# Mutating a minibinder against a YchJ-like protein

The target is the YchJ-like middle NTF2-like domain-containing protein from Alishewanella.

Target sequence: MLCYCCSGKAFAECCQPYLSGQAQPDSCERLMRSRYSAFCVADSQYLLATLAAEQRASESAAALEAFAKAVHFCKLEVKHAISEPKQGQVSFIASFIQHNKLEFIAEVSDFIFQDRWYYTSGKLTALPAIKLGANDPCPCGSGKKFKRCQTHLPSGQLR

Starting binder: MSSKEEVEEKLEEIEEKMQELAKILIEIANMSGPSNAFVTAIRIAQIMNILDQFIDVQREIIKQ

Co-folded model of the target and the binder:
Amino acid sequence: MLCYCCSGKAFAECCQPYLSGQAQPDSCERLMRSRYSAFCVADSQYLLATLAAEQRASESAAALEAFAKAVHFCKLEVKHAISEPKQGQVSFIASFIQHNKLEFIAEVSDFIFQDRWYYTSGKLTALPAIKLGANDPCPCGSGKKFKRCQTHLPSGQLR
Amino acid sequence: MSSKEEVEEKLEEIEEKMQELAKILIEIANMSGPSNAFVTAIRIAQIMNILDQFIDVQREIIKQ
């Protein structure tokens, strides 16, 4: 299966080794993509472990898991990434379906490198949503019309 | 002005205030520097969507 992070690579050859702990991301972009994949699969432990230590105390694994399961993520597009030896930055646009709209998140994310890369913070930019017609192609990439695609059901359940 | 026109005028007023609210929520998120900006962005979109659904229902009601 293709990776959730929209790299065009197979999941097993892209983000899965990072989520499984077989490898560590070697750039802030690889960390950011792996964190996006973790949201898509509701891997809250990975999300907590990759937060900077000062940020973890305010987060709950159960809350992150419930949140991630309720969201229908569609697409990730990395716009720009800079990895310096101790810090980095990634700007991206992610999209998700909510009701009859395609919603967009624009974020510039900051990262630090210590024993590994960690996410520290992000800065948001507002982007307008797109209203989806029932007969439009589903933006999730299923190849189905929006009205026939089951992956965006309101309950947050696939199938 | 009919009651339907009065309701529509109020719905337009809500829509204007929603744009202001979304801006303020994004500004707060950026000032506070939340550790999960991605989560915060989605929650803001969820709040706005609930308000949009209310407006849609009201517009359908006054069509009748």
């Amino acid at each position: 299966m293709l990776c959730y992070c929209c790299s065009g690579k197979a999941f097993a050859e892209c983000c899965q080794p990072y989520l499984s702990g077989q490898a560590q991301p070697d750039s802030c972009e690889r960390l950011m993509r792996s964190r996006y994949s973790a949201f898509c699969v509701a891997d809250s432990q990975y999300l907590l472990a990759t937060l900077a230590a000062e940020q973890r105390a305010s987060e709950s694994a159960a809350a992150l898991e419930a949140f991630a399961k309720a969201v229908h993520f569609c697409k990730l597009e990395v716009k720009h990434a800079i990895s310096e030896p101790k810090q980095g930055q990634v700007s991206f646009i992610a999209s998700f379906i909510q009701h009859n709209k395609l919603e967009f998140i624009a974020e510039v994310s900051d990262f630090i490198f210590q024993d590994r890369w960690y996410y520290t913070s992000g800065k948001l930019t507002a982007l307008p949503a797109i209203k989806l017609g029932a007969n439009d192609p589903c933006p999730c990439g299923s190849g189905k019309k929006f009205k026939r695609c089951q992956t965006h059901l309101p309950s947050g359940q696939l199938r | 002005m009919s009651s339907k026109e009065e309701v529509e005028e109020k719905l337009e007023e809500i829509e204007e205030k929603m744009q202001e609210l979304a801006k303020i929520l994004i500004e707060i998120a950026n000032m506070s520097g939340p550790s999960n900006a991605f989560v915060t962005a989605i929650r803001i979109a969820q709040i706005m969507n609930i308000l949009d659904q209310f407006i849609d229902v009201q517009r359908e009601i006054i069509k009748q």

All structures and binding changes described here are computed predictions, not laboratory observations.

## The start of the second helix and the loop before it

Round 1 makes the mutation F38L. Early in the binder's second helix, Phe38 nestles among the target's Tyr36, Phe39, Phe73, Phe92, Ala94 and Ile105, and its backbone hydrogen-bonds to Glu107. Predicted binding is about the same, so the starting design remains the running best. Leu38 keeps the backbone bond but packs only against target Phe39. The contacts do not explain why losing so much packing costs so little.

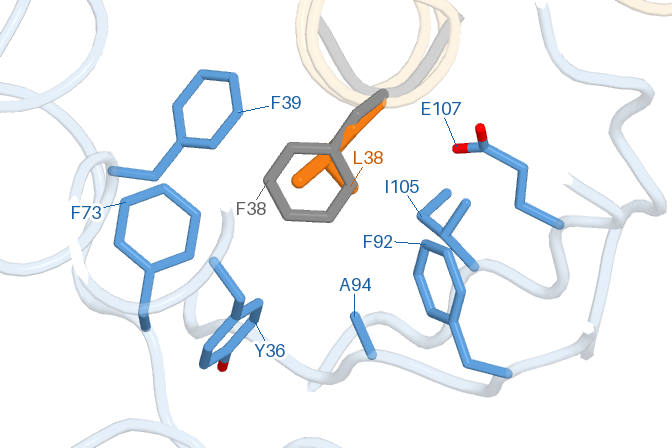
F38L, with the old side chain in gray, the new one in orange, and target residues including Phe39, Phe73 and Glu107 in blue. The close-ups each come from a single predicted structure, whose polar contacts are dashed; only those that persist from model to model count as bonds in the text.

Round 2 combines A37W and Q46M in the second helix. Binder Ala37 lies against target Gly122 and Leu124, while Gln46 rests on target Gln98. The pair is predicted to diminish binding sharply and is dropped. The binder can no longer be placed reliably, so there are no new contacts to interpret. Tryptophan may be too large for the space alanine occupies, but this round cannot separate the two mutations.

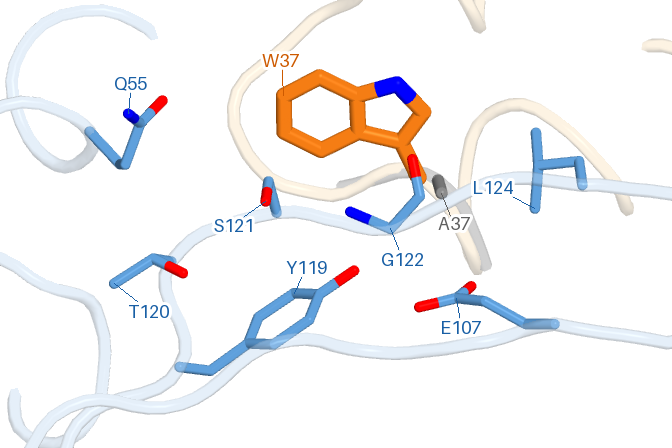
A37W, shown with target residues including Glu107, Gly122 and Leu124.

Round 3 pairs N36Y with A37Q. Asn36, in the binder's loop, hydrogen-bonds to target Glu59, and Ala37 sits on target Gly122 and Leu124. The result is a poorer predicted binder and is not kept. Tyr36 trades the hydrogen bond for packing on Glu59, while Gln37 keeps alanine's partners and adds a hydrogen bond to the Gly122 backbone. The lost polar contact or crowding at position 37 could each outweigh that addition.

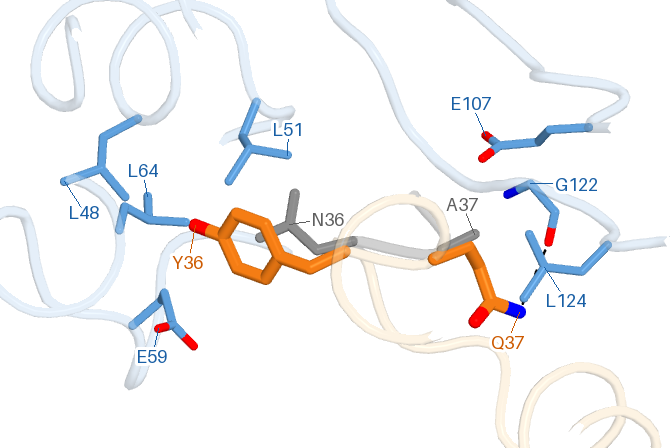
N36Y and A37Q, with target residues including Glu59, Gly122 and Leu124.

Round 4 tries S35L in the loop, where binder Ser35 touches target Gln55 and hydrogen-bonds to Glu59. Predicted binding hardly moves, and serine stays. Leu35 still touches Gln55, but neither it nor binder Asn36 bonds to Glu59. These bonds seem dispensable, perhaps because water can satisfy the same groups.

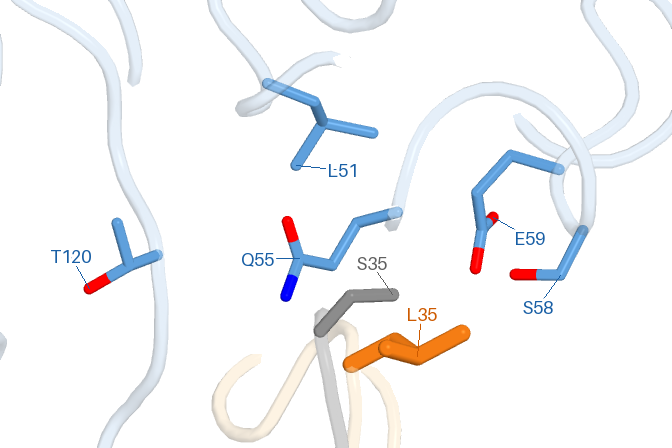
S35L, with target residues including Gln55 and Glu59.

## Along both helices

Round 5 makes Q53E, farther along the second helix, where binder Gln53 leans on target His99. The variant is neither a better nor a poorer predicted binder, and the running best stands. Glu53 only grazes His99, and binder Asn36 again loses its bond to target Glu59. Close packing on His99 appears to contribute little.

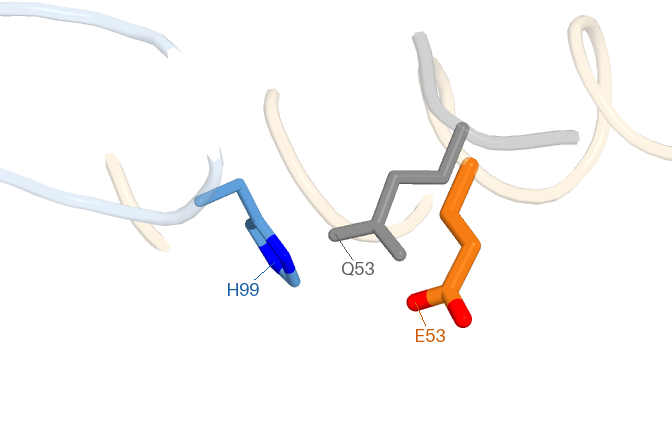
Q53E beside target His99.

Round 6 moves to the first helix with I26L. Binder Ile26 packs against target Leu124. The mutation leaves predicted binding essentially unchanged and is not adopted. Leu26 keeps that contact and also reaches target Thr125 and Ala126. The two side chains are equal in size and similarly nonpolar, so either probably covers this strand adequately.

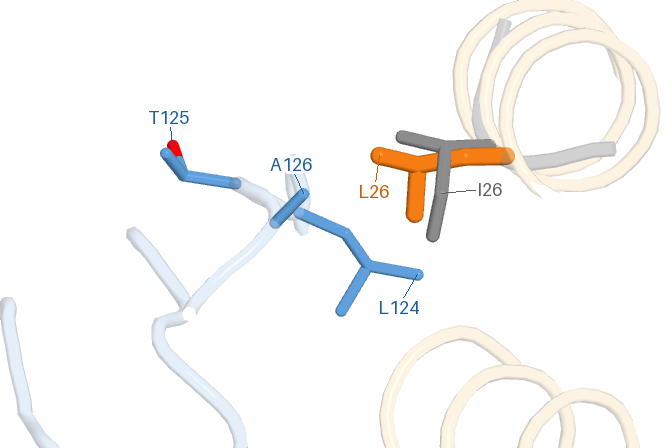
I26L with target Leu124, Thr125 and Ala126.

Round 7 introduces D52P in the second helix, where binder Asp52 forms a salt bridge with target Lys101. This is predicted to diminish binding, so aspartate stays. Pro52 merely brushes target His99 and Lys101. Losing the charge pair is one likely cost. Proline also lacks the backbone amide hydrogen that a helix uses for its internal bonds, so it may distort the binder.

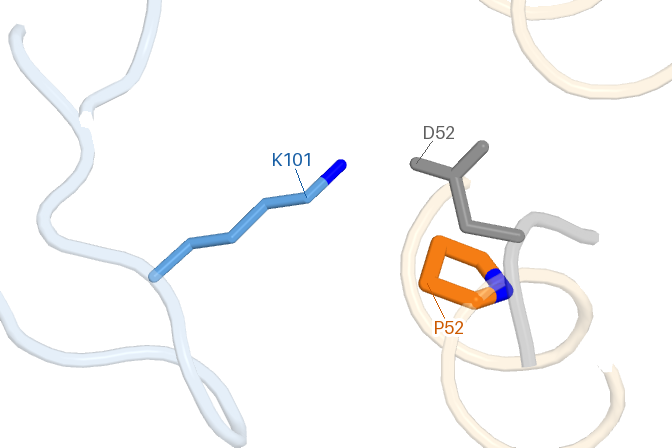
D52P beside target Lys101.

## The target's aromatic pocket

Round 8 combines I42V and Q53S. In the second helix, binder Ile42 sits among target Phe67, Val71, Phe73, Phe96 and Ile105, and Gln53 touches target His99. Predicted binding holds roughly level, and neither mutation is carried forward. Val42 no longer reaches Phe73, Ser53 has no lasting partner, and binder Arg43 loses contact with target Phe67. A smaller aliphatic residue seems tolerable in the pocket, at least in this pairing.

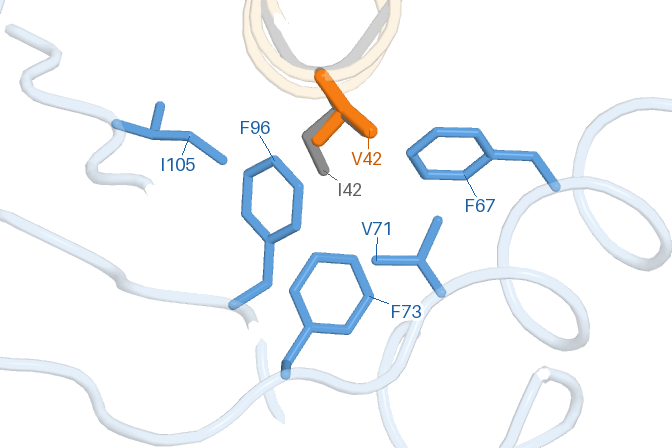
I42V among target Phe67, Val71, Phe73, Phe96 and Ile105.

Round 9 makes A29E and F38W. Ala29, in the binder's first helix, only skims target Leu124, whereas Phe38 sits in the aromatic cluster around target Phe39, Phe73 and Phe92. Together they give a poorer predicted binder, which is set aside. Glu29 remains at the margin. Trp38 retains phenylalanine's packing partners but loses the backbone bond to target Glu107, and binder Ser35, Val39 and Ile42 all give up some packing. New contacts with target Lys101 and Lys123 do not compensate. The larger ring may nudge the helix out of place, though a cost from Glu29 cannot be excluded.

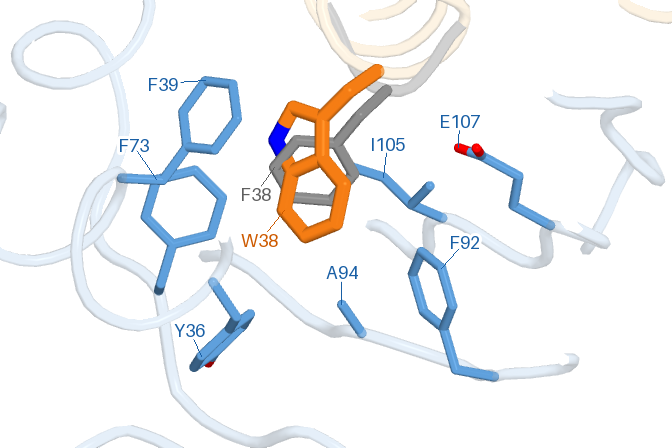
F38W, with target residues including Phe39, Phe73, Phe92 and Glu107.

Round 10 tests I42F, replacing the isoleucine that touches target Phe67, Val71, Phe73, Phe96 and Ile105. Binding is predicted to diminish, and the starting design is still the running best. Phe42 picks up target Phe39 but loses Phe96. Although the pocket is lined with aromatic residues, its shape probably accommodates a rigid, flat ring less well than a branched aliphatic group.

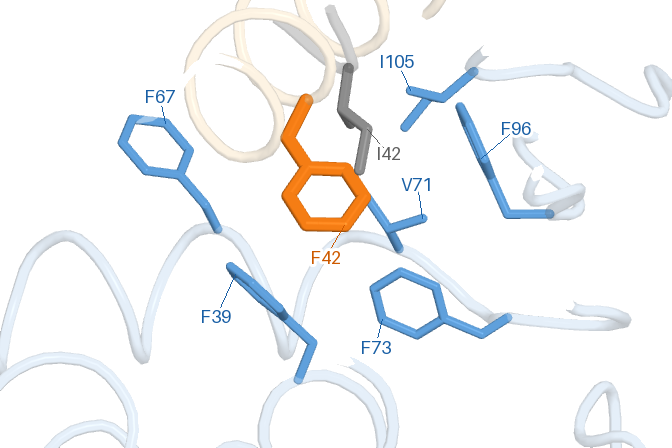
I42F, with target residues including Phe39, Phe73 and Phe96.

## The first helix and the rim of the pocket

Round 11 brings together Q19F and R43K. Gln19, in the binder's first helix, has no consistent contact with the target, and Arg43, in the second, lies against target Phe67. The pair is predicted to boost binding greatly, and this design becomes the running best.

Phe19 packs against the target loop of Ala126, Leu127 and Pro128, while Lys43 keeps the Phe67 contact. Elsewhere, binder Lys23 meets target Ala126, Ser35 forms a backbone-to-backbone hydrogen bond with target Gly122, and Asn36 settles on target Tyr119. In exchange, Ser35 leaves target Gln55, Asn36 leaves target Glu59, and binder Asn30 stops packing on target Leu124. A ring covering additional nonpolar surface is a plausible explanation, but the mutations arrive together, so neither can be given the credit alone.

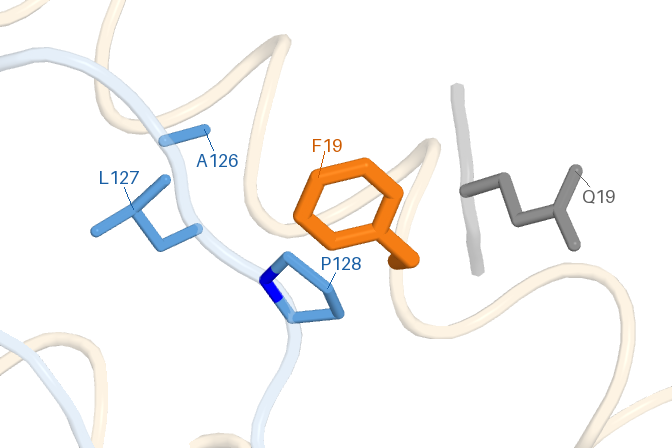
Q19F with target Ala126, Leu127 and Pro128.

Round 12 applies Q46M by itself. In the new running best, binder Gln46 makes only glancing contact with target Phe67, Ala70 and Gln98. There is no appreciable change in predicted binding, and glutamine stays. Met46 packs against Phe67 without evident benefit. This points toward A37W as the trouble in round 2, although the surrounding design has since changed.

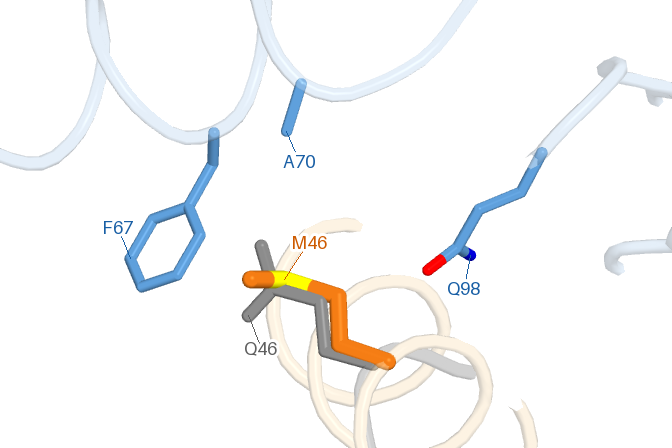
Q46M with target Phe67, Ala70 and Gln98.

## The pocket and its neighboring strands

Round 13 makes I42W. In the running best, binder Ile42 packs only against target Phe73. The variant is a far poorer predicted binder and is discarded. Trp42 touches target Phe67, Ala70, Val71 and Phe96 but not Phe73, and binder Ser35 loses its backbone bond to target Gly122. The bulky ring probably cannot seat properly and shifts the binder, even as it touches more residues.

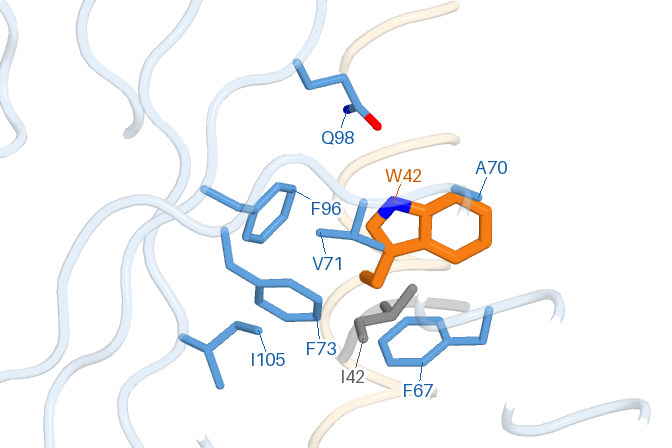
I42W, with target residues including Phe67, Ala70, Phe73 and Phe96.

Round 14 makes I42L, again replacing the isoleucine that rests on target Phe73. This yields a better predicted binder, which becomes the running best. Leu42 holds Phe73 and adds target Phe39, Phe67, Phe96 and Ile105, while binder Ala45 loses a contact with target Glu103. Leucine branches one carbon farther from the backbone than isoleucine, which may let it fill the pocket without the bulk of a ring.

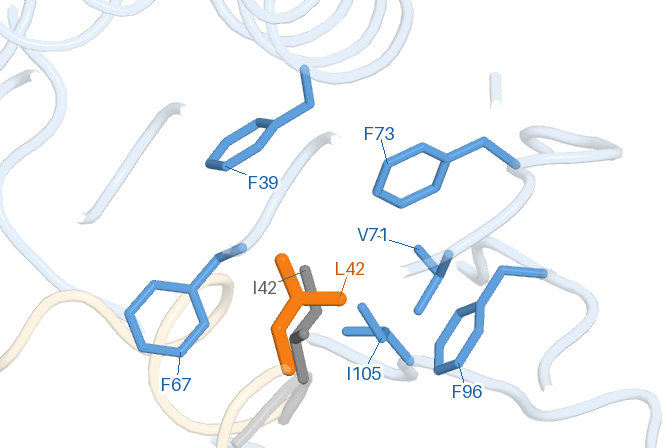
I42L, with target residues including Phe39, Phe67, Phe73 and Phe96.

Round 15 combines N30W and L42M. Asn30, in the binder's first helix, packs against target Lys123 and hydrogen-bonds with both Lys123 and the backbone of Leu124. Binder Leu42 occupies the aromatic pocket. Binding is predicted to diminish steeply, and both mutations are rejected. No trustworthy bound arrangement emerges, so the cause is uncertain. Tryptophan cannot reproduce asparagine's compact hydrogen bonding, and flexible methionine may fit less snugly than leucine.

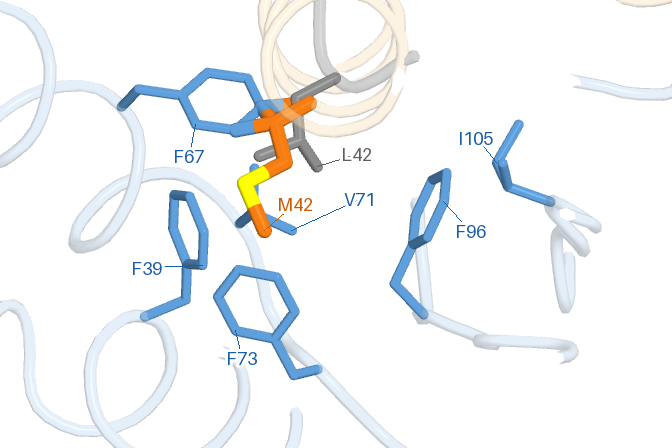
L42M, with target residues including Phe39, Phe73 and Ile105.

Round 16 pairs L42F with A45L. Binder Leu42 touches target Phe39, Phe67, Phe73, Phe96 and Ile105. One helical turn along, Ala45 lies on target Phe96 and bonds through its backbone to target Gln98. The outcome is a much poorer predicted binder, so the running best stands. Phe42 gains target Val71 but loses Phe39 and Phe67, while Leu45 adds target Glu103 and Ile105. Binder Asn30 and Ser35 lose their backbone bonds to target Lys123 and Gly122, respectively. The combined bulk may lever the binder away from that strand, consistent with the earlier results for rings at position 42.

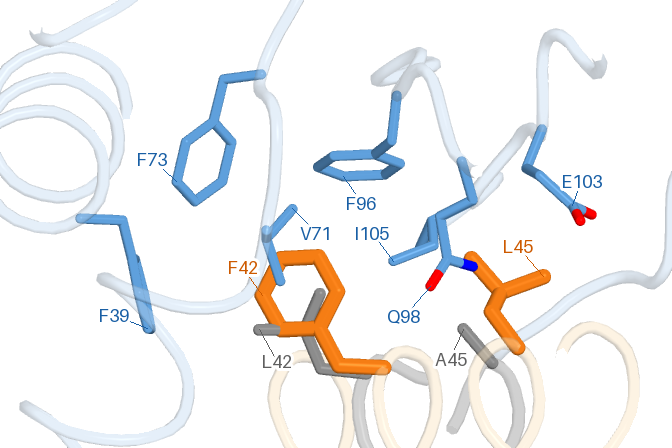
L42F and A45L, with target residues including Phe73, Phe96, Gln98 and Glu103.

## The whole interface

The best design overall carries Q19F, R43K and I42L, and is a far better predicted binder than the starting design.

Final binder: MSSKEEVEEKLEEIEEKMFELAKILIEIANMSGPSNAFVTALKIAQIMNILDQFIDVQREIIKQ

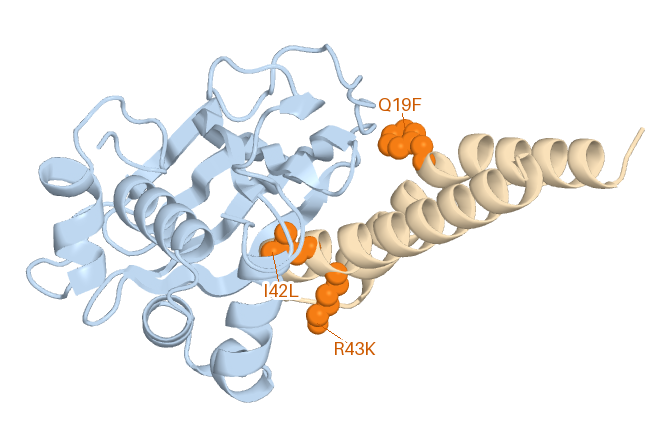
The final complex, with the target in pale blue, the binder in pale orange, and the side chains changed by Q19F, I42L and R43K as orange spheres.

The predictions favor a binder whose second helix lays well-fitted nonpolar side chains against target Phe39, Phe67, Phe73, Phe96 and Ile105. Leucine is the best residue tried at binder position 42, and either phenylalanine or leucine serves at 38. On the first helix, they favor isoleucine or leucine at 26 against target Leu124, and Phe19 on the target's Ala126 to Pro128 loop, tested only alongside binder Lys43.

Around this core, the favored design keeps binder Asn30 and the Ser35 backbone hydrogen-bonded to the target's Gly122 to Leu124 strand, and binder Asp52 paired with target Lys101. The side chains at binder positions 35, 46 and 53 appear more forgiving.

The predictions argue against aromatic rings at 42 and proline at 52. More tentatively, since these changes come only in pairs, they favor keeping alanine at 37 and 45 and avoiding tryptophan at 30 and 38. In this target's pocket, matching the shape appears to matter more than adding bulk.